The starting design was an 86-residue helical minibinder against a bacterial bis(5'-nucleosyl)-tetraphosphatase (symmetrical), or possibly one domain of that enzyme. All structures and binding outcomes described here were computed, and none was measured.

Target sequence: MIPEERAHLVDLVAGRVPKKRLKHMLRVETLAVRLARFWGVSEEKASVASLLHDIVRDEPESTLLELVKDTDDPLAREMAETSAPVVLHAPVGALIARRDFGVDDPEILRAIALHTTGASHMDRLAMIVFLADYCESGRHFAGVEEVRSLLFSSLETAMLRALAQTLSYLRQHSRPMDRHTVDAAAAFACLAAEDSQRLRQA

Starting design: MTKEEQDKIKEKFVSKNLGPLELVSEEAKKNGNEELALELLEIAYEISLFATEYYLKNMDKDFVEEVKKELEKGYEEILKKFLEKR

Predicted complex (target, then binder):
């Protein structure tokens, strides 16, 4: 993405979110672009997905529910029916990225939609955005360094560690689990084992 | 729900979750890093317990505990085979 296009997108996003949210989104972009470069994924797509992933994060829950109520998007409808409202900003964010920011790329939209819960199938862009959001330089929660240490070794193992930490946290605090996160963790257990073998060979 | 119906659900669910554990064990054995391999296997087992709690959340608690105990037995067998030498 040329610098002028990025600057324009940042200005549009700055008009839609609190300053603190924008700083988070910029930190996510920084890490996501580094990961995209390392893993051979489009840096431009990583930048766009990161700058938009939280575009509706600070909207009232009632606004998010209204936006999913009228959607034809199958993932957003399913998450509205089965997921806690707190994760709905991801699929709604994808809807808004398409509607208000002209994003039509299905890889970018899916990376935005999956950045909270994950999914059993995620391409590298979706994994990169998820992990960048989880690990950006402002994060200081317990266990984040374990995931950070894997980012440039195995995306699949980093995903598995992050998803397992998430499930442990939810159980420890008696918070509801999400089907997509449970299914994602199971899938990444197998993928991480396979990827570790390939890394050993490289 | 009859005992027969419960046993069929238990068998199907346990088999579905132990299959991935066997796969992780087999792939991890090919890994030259035994410590990482054990960590992956343990994480996969913990995930199977989370899946059990989530997907069987509307079942009787004694039944859910029975399923978890059978998963634990299967995990212990897989772990034992993983640690065995030729």
């Amino acid at each position: 993405m040329i610098p002028e296009e990025r600057a324009h997108l940042v200005d549009l996003v700055a008009g839609r979110v609190p300053k603190k949210r924008l700083k988070h989104m910029l930190r996510v972009e920084t890490l996501a672009v580094r990961l995209a470069r390392f893993w051979g994924v489009s840096e431009e797509k990583a930048s766009v997905a990161s700058l938009l992933h939280d575009i509706v994060r600070d909207e009232p829950e009632s606004t998010l529910l209204e936006l999913v109520k009228d959607t034809d998007d199958p993932l957003a409808r399913e998450m509205a029916e089965t997921s806690a409202p707190v994760v709905l900003h991801a699929p709604v964010g994808a809807l808004i990225a398409r509607r208000d920011f002209g994003v039509d790329d299905p890889e970018i939209l899916r990376a935005i939609a999956l950045h909270t819960t994950g999914a059993s199938h995620m391409d590298r862009l979706a994994m990169i955005v998820f992990l960048a959001d989880y690990c950006e330089s402002g994060r200081h929660f317990a266990g984040v360094e374990e995931v950070r240490s894997l980012l440039f070794s195995s995306l699949e193992t980093a995903m598995l560690r992050a998803l397992a930490q998430t499930l442990s946290y939810l159980r420890q605090h008696s918070r509801p689990m999400d089907r997509h996160t449970v299914d994602a963790a199971a899938a990444f257990a197998c993928l991480a084992a396979e990827d570790s073998q390939r890394l050993r060979q490289a | 729900m009859t005992k027969e119906e419960q046993d069929k659900i238990k068998e199907k669910f346990v088999s579905k979750n132990l299959g991935p554990l066997e796969l992780v064990s087999e792939e991890a054995k090919k890994n030259g890093n035994e410590e990482l391999a054990l960590e992956l296997l343990e994480i996969a087992y913990e995930i199977s317990l989370f899946a059990t709690e989530y997907y069987l959340k509307n079942m009787d608690k004694d039944f859910v505990e029975e399923v978890k105990k059978e998963l634990e037995k299967g995990y212990e067998e897989i772990l034992k085979k993983f640690l065995e030498k030729r």

The binder laid its first two helices against the target's C-terminal region. Helix 1 covered an alanine-rich stretch, from target Ala189 to Ser196. Along helix 2, binder Leu40, Ile43 and Ile47 met mostly nonpolar surface, while Phe50, Tyr54 and Tyr55 reached the area from target Leu167 to Asp183. Binder Glu39 and Glu53 paired with target Arg161 and Arg171, respectively.

A script chose the mutations, all in the binder. Each variant was built on and compared with the current lead, initially the starting design.

## Variant 1

In Glu39→Lys + Tyr54→Gln, the glutamate had formed a salt bridge with target Arg161, and the tyrosine had packed against target Met177, Arg179 and Val182. If both were applied, binding was predicted to drop sharply. No reliable bound structure emerged. Placing a positive charge beside an arginine and removing a broad ring could each have contributed.

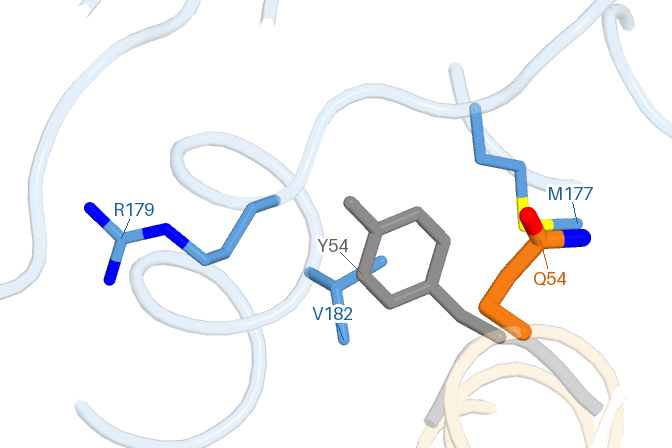
Tyr54→Gln overlaid on the lead's pose near target Met177, Arg179 and Val182, with the old side chain gray, the new one orange and target residues blue. These views use one predicted model apiece and draw its polar contacts as dashes; the text follows the consensus of the predictions, so the two can differ.

## Variant 2

Ile47→Thr + Glu53→Leu replaced an isoleucine resting on target Ala185 and Ala186 and the glutamate paired with target Arg171. The computed call was much weaker binding, and the binder could not be placed with confidence. A hydroxyl on a nonpolar patch and an arginine deprived of its partner were both plausible costs.

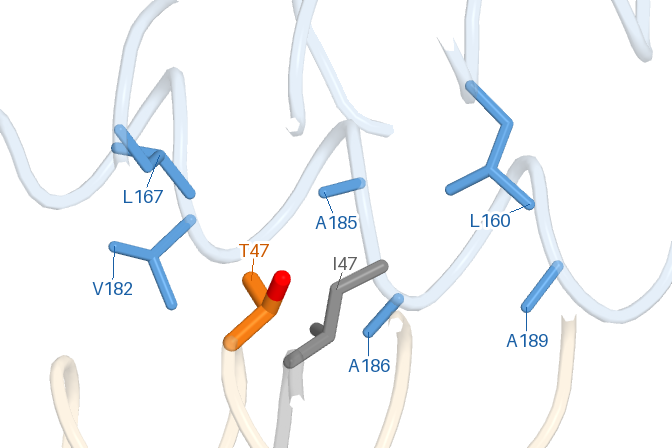
Ile47→Thr beside target Val182, Ala185, Ala186 and Ala189.

## Variant 3

This variant was Val24→Ala + Glu27→Leu + Lys30→Tyr + Leu40→Pro. On the target, the valine had touched Ala189, Cys190 and Ala193, the glutamate Ala193 and Glu194, and the leucine Ala192 and Ala193; the lysine had no steady partner. When all four went in, predicted affinity fell.

Binder Ala24 now met target Ala193 and Glu194, Leu27 kept only Glu194, Tyr30 stayed free and Pro40 retained the leucine's partners. Binder Pro20 and Ala44 gained contacts, while Ile43 left target Arg161. Proline may have strained helix 2, though its effect was not isolated.

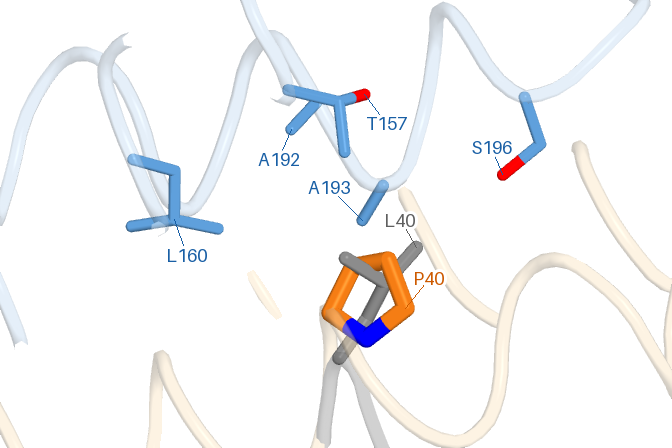
Leu40→Pro among target Thr157, Leu160, Ala192 and Ala193.

## Variant 4

Leu40→Ala shortened the side chain lying on target Ala192 and Ala193. If this mutation was made alone, binding was expected to decline steeply. The complex had no dependable arrangement. Target alanines offer little bulk, so the binder probably had to supply the reach to fill this space.

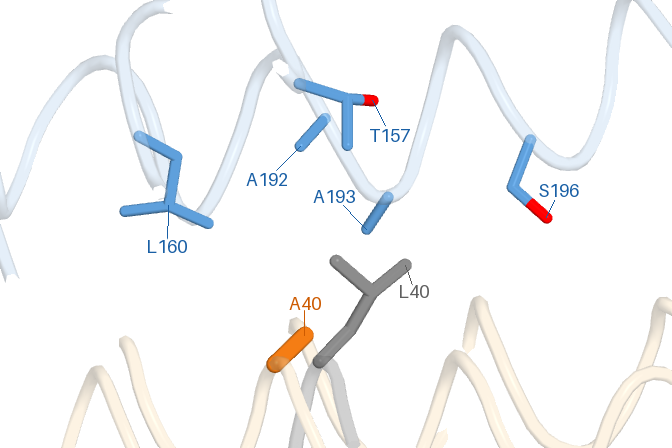
Leu40→Ala facing target Leu160, Ala192 and Ala193.

## Variant 5

Lys30→Met + Tyr54→His changed a lysine with no lasting target contact and the tyrosine on target Met177, Arg179 and Val182. Here the prediction was far poorer binding, with no trustworthy pose. The smaller, more polar histidine was the likelier cause, since only that mutation altered an existing contact.

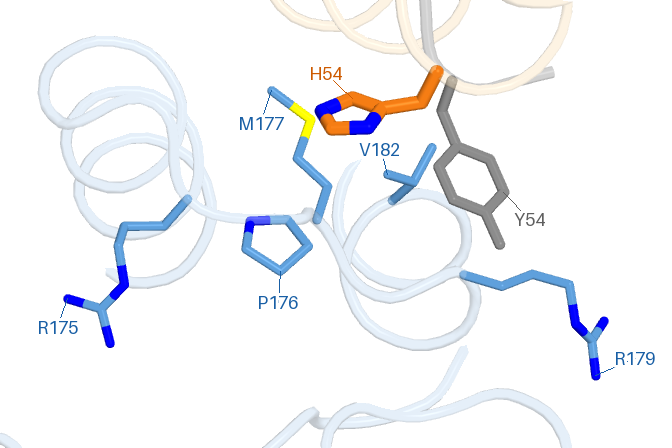
Tyr54→His overlaid on the lead's pose near target Met177, Arg179 and Val182.

## Variant 6

Tyr55→Trp replaced the binder's hydrogen-bond partner for target Asp183. When tryptophan was put in, modelled affinity fell a long way, and no convincing complex formed. Tryptophan can donate a hydrogen bond, but its wider ring probably could not place the donor where tyrosine held its hydroxyl.

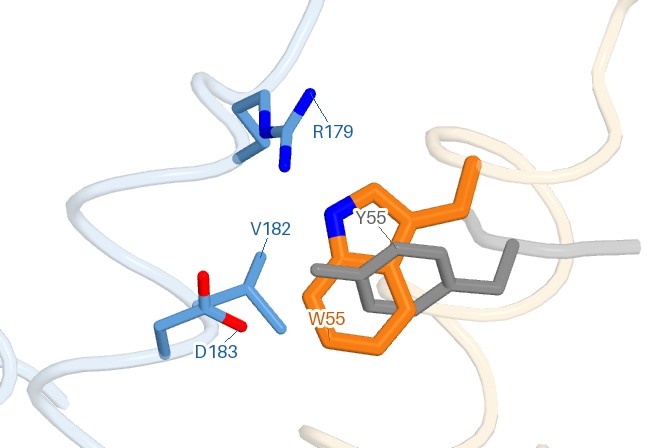
Tyr55→Trp beside target Arg179, Val182 and Asp183.

## Variant 7

Lys30→His + Leu36→Phe + Ile47→Val + Phe50→Trp spanned both interface helices. The lysine had no steady contact, the leucine grazed target Ser196, the isoleucine covered target Ala185 and Ala186, and the phenylalanine sat against target Leu167, Ser168, Arg171 and Met177. If all were applied, binding was predicted to weaken greatly. The binding mode was unresolved. Either enlarged ring-bearing side chain on helix 2 might have crowded the interface, but the causes could not be separated.

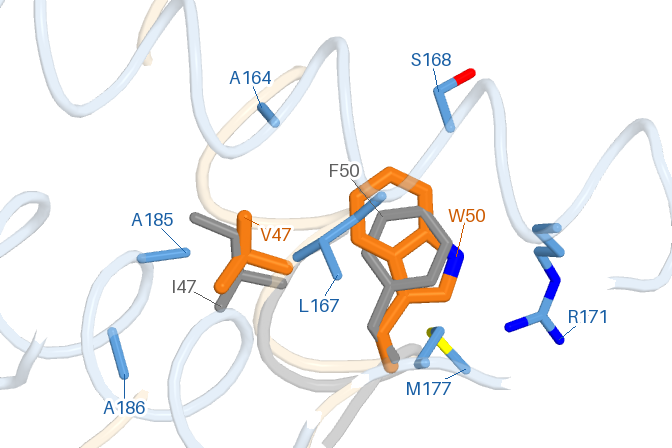
Phe50→Trp + Ile47→Val near target Leu167, Arg171, Met177, Ala185 and Ala186.

## Variant 8

In Val24→Met + Glu39→Asn, the valine had packed on target Ala189, Cys190 and Ala193, and the glutamate had paired with target Arg161. The computed verdict was a large loss of binding.

Binder Met24 shifted to target Ala192 and Ala193, and Asn39 only brushed Arg161. Binder Glu27 traded its contacts for a salt bridge with target Arg200, while Leu40 lost target Ala192. The new ion pair apparently did not offset the lost one and the disturbed packing.

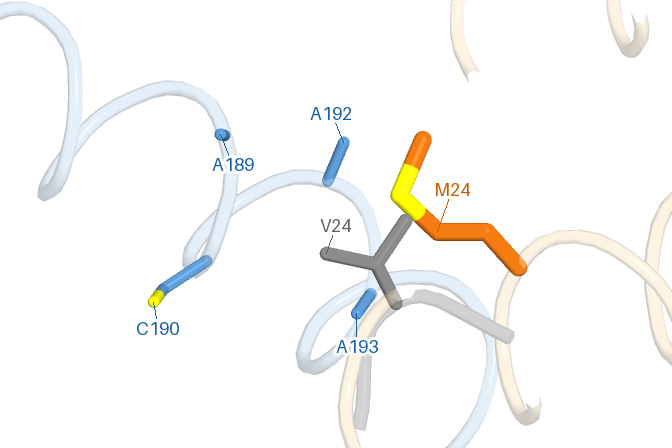
Val24→Met against target Ala189, Cys190, Ala192 and Ala193.

## Variant 9

Phe50→Leu + Tyr55→Leu removed the ring beside target Leu167, Ser168, Arg171 and Met177, along with the hydroxyl bonded to target Asp183. When both leucines went in, predicted affinity dropped heavily, leaving the binder's position uncertain. Leucine cannot hydrogen-bond to aspartate through its side chain, although the change at position 50 may also have mattered.

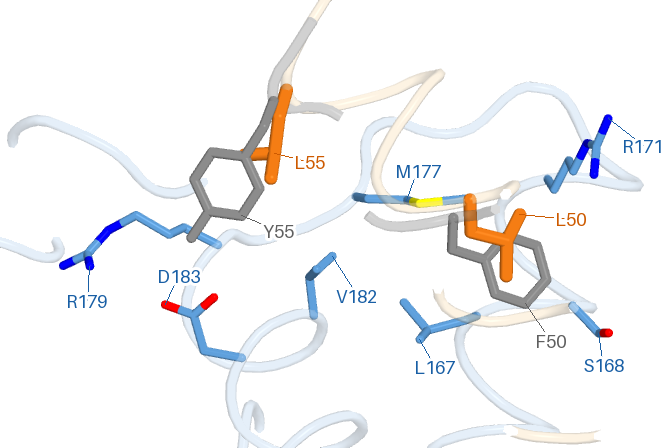
Phe50→Leu + Tyr55→Leu overlaid on the lead's pose near target Leu167, Arg171, Met177 and Asp183.

## Variant 10

Phe50→Trp alone enlarged the ring nestled among target Leu167, Ser168, Arg171 and Met177. If it was applied, binding was expected to go far down. No credible pose was found, suggesting that the site lacked room for an indole. This mutation would have been enough to account for variant 7.

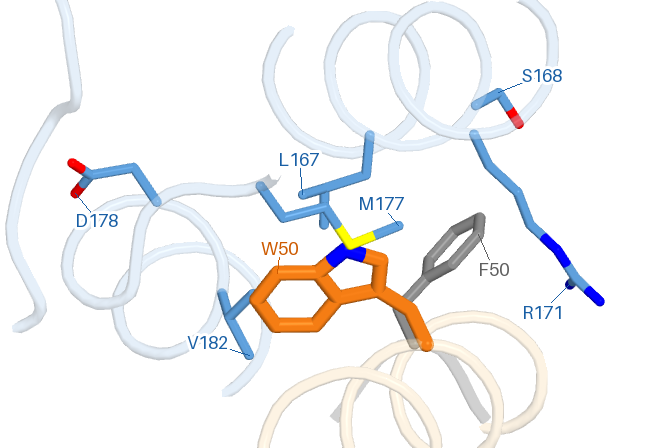
Phe50→Trp overlaid on the lead's pose near target Leu167, Ser168, Arg171 and Met177.

## Variant 11

Ile47→Val + Glu72→Arg trimmed the residue on target Ala185 and Ala186 and reversed a helix 3 charge that had no steady target contact. The predicted call was stronger binding, and this variant became the current lead.

Binder Val47 kept both alanines, and Arg72 stayed off the interface. Binder Pro20 gained packing on target Cys190, as did Tyr55 on target Val182. The smaller valine may have let the helices settle closer, but neither mutation was tested alone.

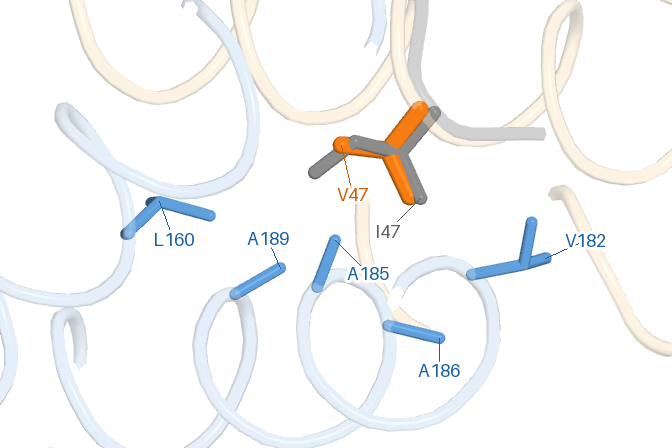
Ile47→Val beside target Val182, Ala185, Ala186 and Ala189.

## Variant 12

Leu40→Ile + Phe50→Trp changed a leucine now lightly touching target Thr157, Leu160, Ala192 and Ala193, and the ring on target Leu167, Ser168, Arg171 and Met177. When the pair was introduced, computed affinity sank far below the current lead's, without a reliable complex. Tryptophan had already done this alone, so little could be inferred about isoleucine.

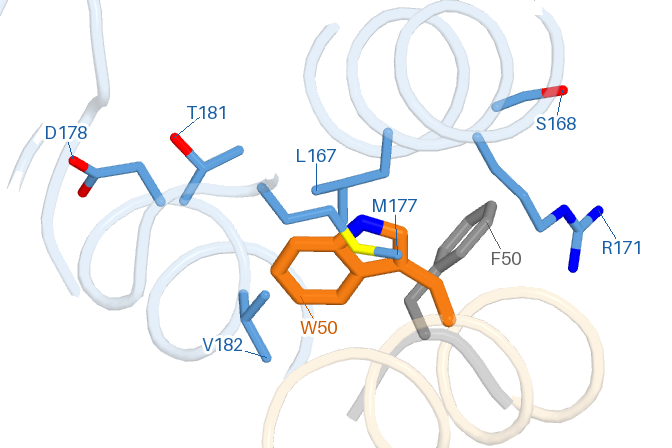
Phe50→Trp overlaid on the lead's pose near target Leu167, Arg171, Met177 and Val182.

## Variant 13

Glu27→Asn swapped a helix 1 residue packed on target Ala193. If it was applied, binding was predicted to go up, and the mutation was carried into the current lead.

Binder Asn27 hydrogen-bonded to the backbone of target Ala193. Binder Leu23 gained packing on target Glu194, while Asn31 lost a hydrogen bond to target Ser196. A short amide can donate to a backbone carbonyl, which glutamate cannot, and removing a negative charge near target Glu194 may also have helped.

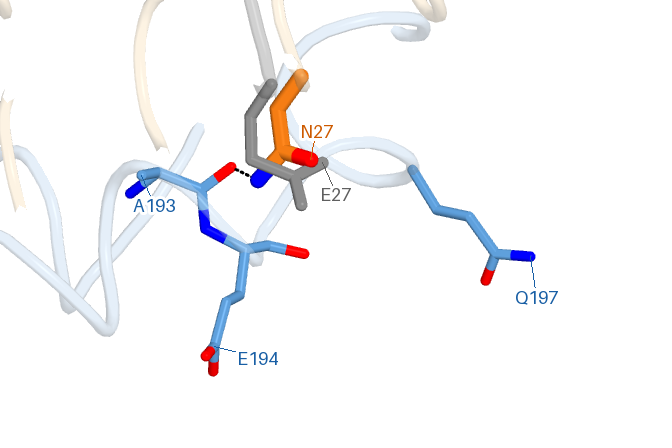
Glu27→Asn near target Ala193, Glu194 and Gln197.

## Variant 14

Leu40→Phe + Ala51→Lys enlarged a leucine on target Ala192 and an alanine just reaching target Val182. The modelled result was much weaker binding.

Binder Phe40 touched target Thr157 and Ala192, and Lys51 packed on target Val182 and Ala186. However, binder Tyr54 lost target Met177 and Val182, and Tyr55 also lost Val182. The added bulk seemed to have pushed the tyrosines off their patch.

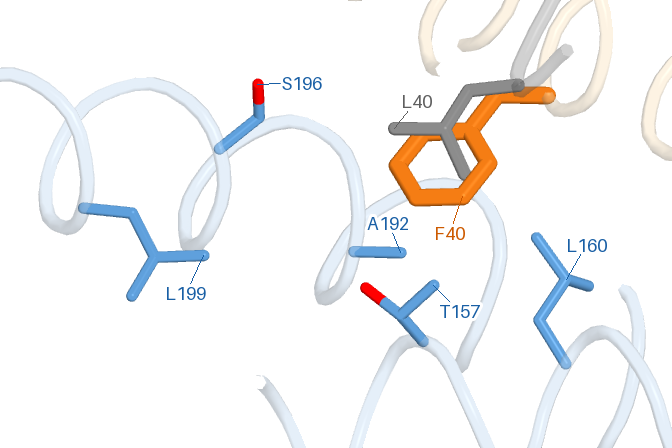
Leu40→Phe among target Thr157, Leu160, Ala192 and Ser196.

## Variant 15

In Val47→Thr + Phe50→Met, the valine had covered target Ala185 and Ala186, and the ring had met target Leu167, Ser168, Arg171 and Met177. When these went in, predicted affinity fell substantially.

Binder Thr47 contacted target Ala164 and Ala185, Met50 kept the ring's partners except Ser168, and binder Lys68 came close to the like-charged target Arg171. As in variant 2, threonine may have been too polar for the alanine patch, though it was never isolated.

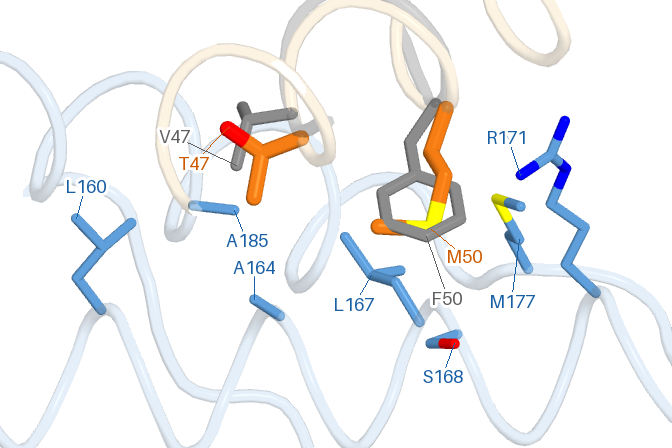
Phe50→Met + Val47→Thr near target Ala164, Leu167, Arg171, Met177 and Ala185.

## Variant 16

This variant was Leu23→Phe + Asn27→Asp + Asn31→Gln + Ile43→Ser. On the target, Leu23 had touched Ala193 and Glu194, Asn27 the Ala193 backbone, Asn31 Arg200, and Ile43 Leu160 and Arg161. If all were applied, binding was expected to fall sharply.

The binder shifted, and none of the mutated helix 1 residues held a steady contact. Ser43 kept the isoleucine's partners, binder Leu36 moved onto target Ser154 and Thr157, and binder Tyr54 left target Met177. Aspartate's inability to donate the backbone hydrogen bond was one plausible reason helix 1 slipped.

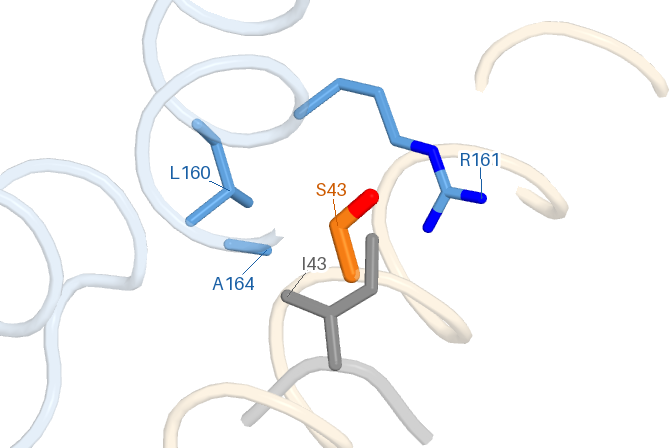
Ile43→Ser beside target Leu160, Arg161 and Ala164.

## Variant 17

Asn31→Thr + Ile43→Thr + Phe50→Asp + Ala51→Val also altered both interface helices. On the target, the asparagine had touched Arg200, the isoleucine Leu160 and Arg161, and the phenylalanine Leu167, Ser168, Arg171 and Met177, while the alanine skimmed Val182. The computed call was improved binding, making this the current lead.

Binder Asp50 formed a salt bridge with target Arg171, which binder Glu53 gave up, and still touched target Leu167 and Met177. Thr31 packed on target Gln197, Leu199 and Arg200, Thr43 kept target Leu160, and Val51 packed on target Val182. Binder Asn27 and Asn33 gained hydrogen bonds to target Ser196 and the Leu199 backbone, respectively, while Val47 lost target Ala186. Charge pairing and a firmer hold on the target's tail could both have helped, but no single mutation could be credited.

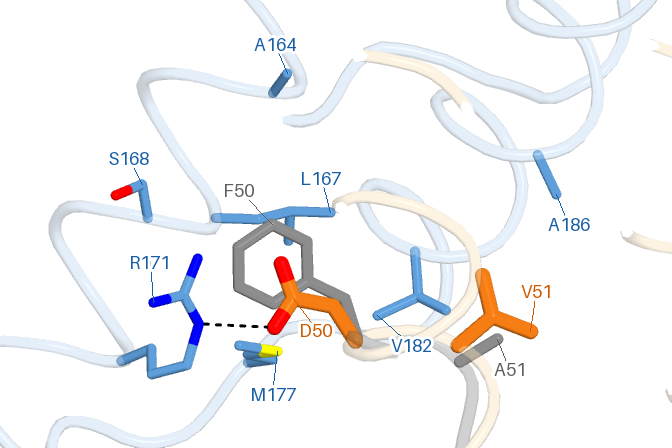
Phe50→Asp + Ala51→Val near target Leu167, Arg171, Met177 and Val182.

## Final design and what the predictions favored

Variant 17 was the best design overall, with a confidently modelled interface and predicted binding far better than the start's. It carried Glu27→Asn + Asn31→Thr + Ile43→Thr + Ile47→Val + Phe50→Asp + Ala51→Val + Glu72→Arg.

Final sequence: MTKEEQDKIKEKFVSKNLGPLELVSENAKKTGNEELALELLETAYEVSLDVTEYYLKNMDKDFVEEVKKELRKGYEEILKKFLEKR

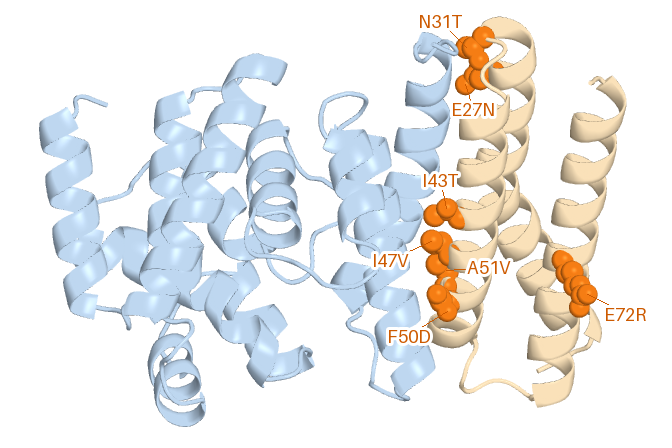
The whole final complex, with the target pale blue, the binder pale orange and side chains that differ from the start as orange spheres.

Along helix 2, the predictions favored moderately sized nonpolar side chains over the target's alanines: leucine at binder position 40 and valine at 47. They favored tyrosine at 54, on target Met177, Arg179 and Val182, and at 55, bonded to target Asp183. The target's arginines were well served by acids, with binder Glu39 at Arg161 and Asp50 at Arg171, so position 50 did not need a ring. On helix 1, the preferred arrangement combined compact packing from Pro20, Leu23 and Val24 with an amide donor at 27 for the target's Ala193 backbone, while Thr31 and Asn33 held the target's tail.

The clearest things to avoid were alanine at binder position 40 and tryptophan at 50 or 55, each sharply unfavorable alone. On weaker evidence from combined mutations, the predictions also disfavored removing the acid at 39, threonine at 47, replacing Tyr54, and large side chains at 40 or 51.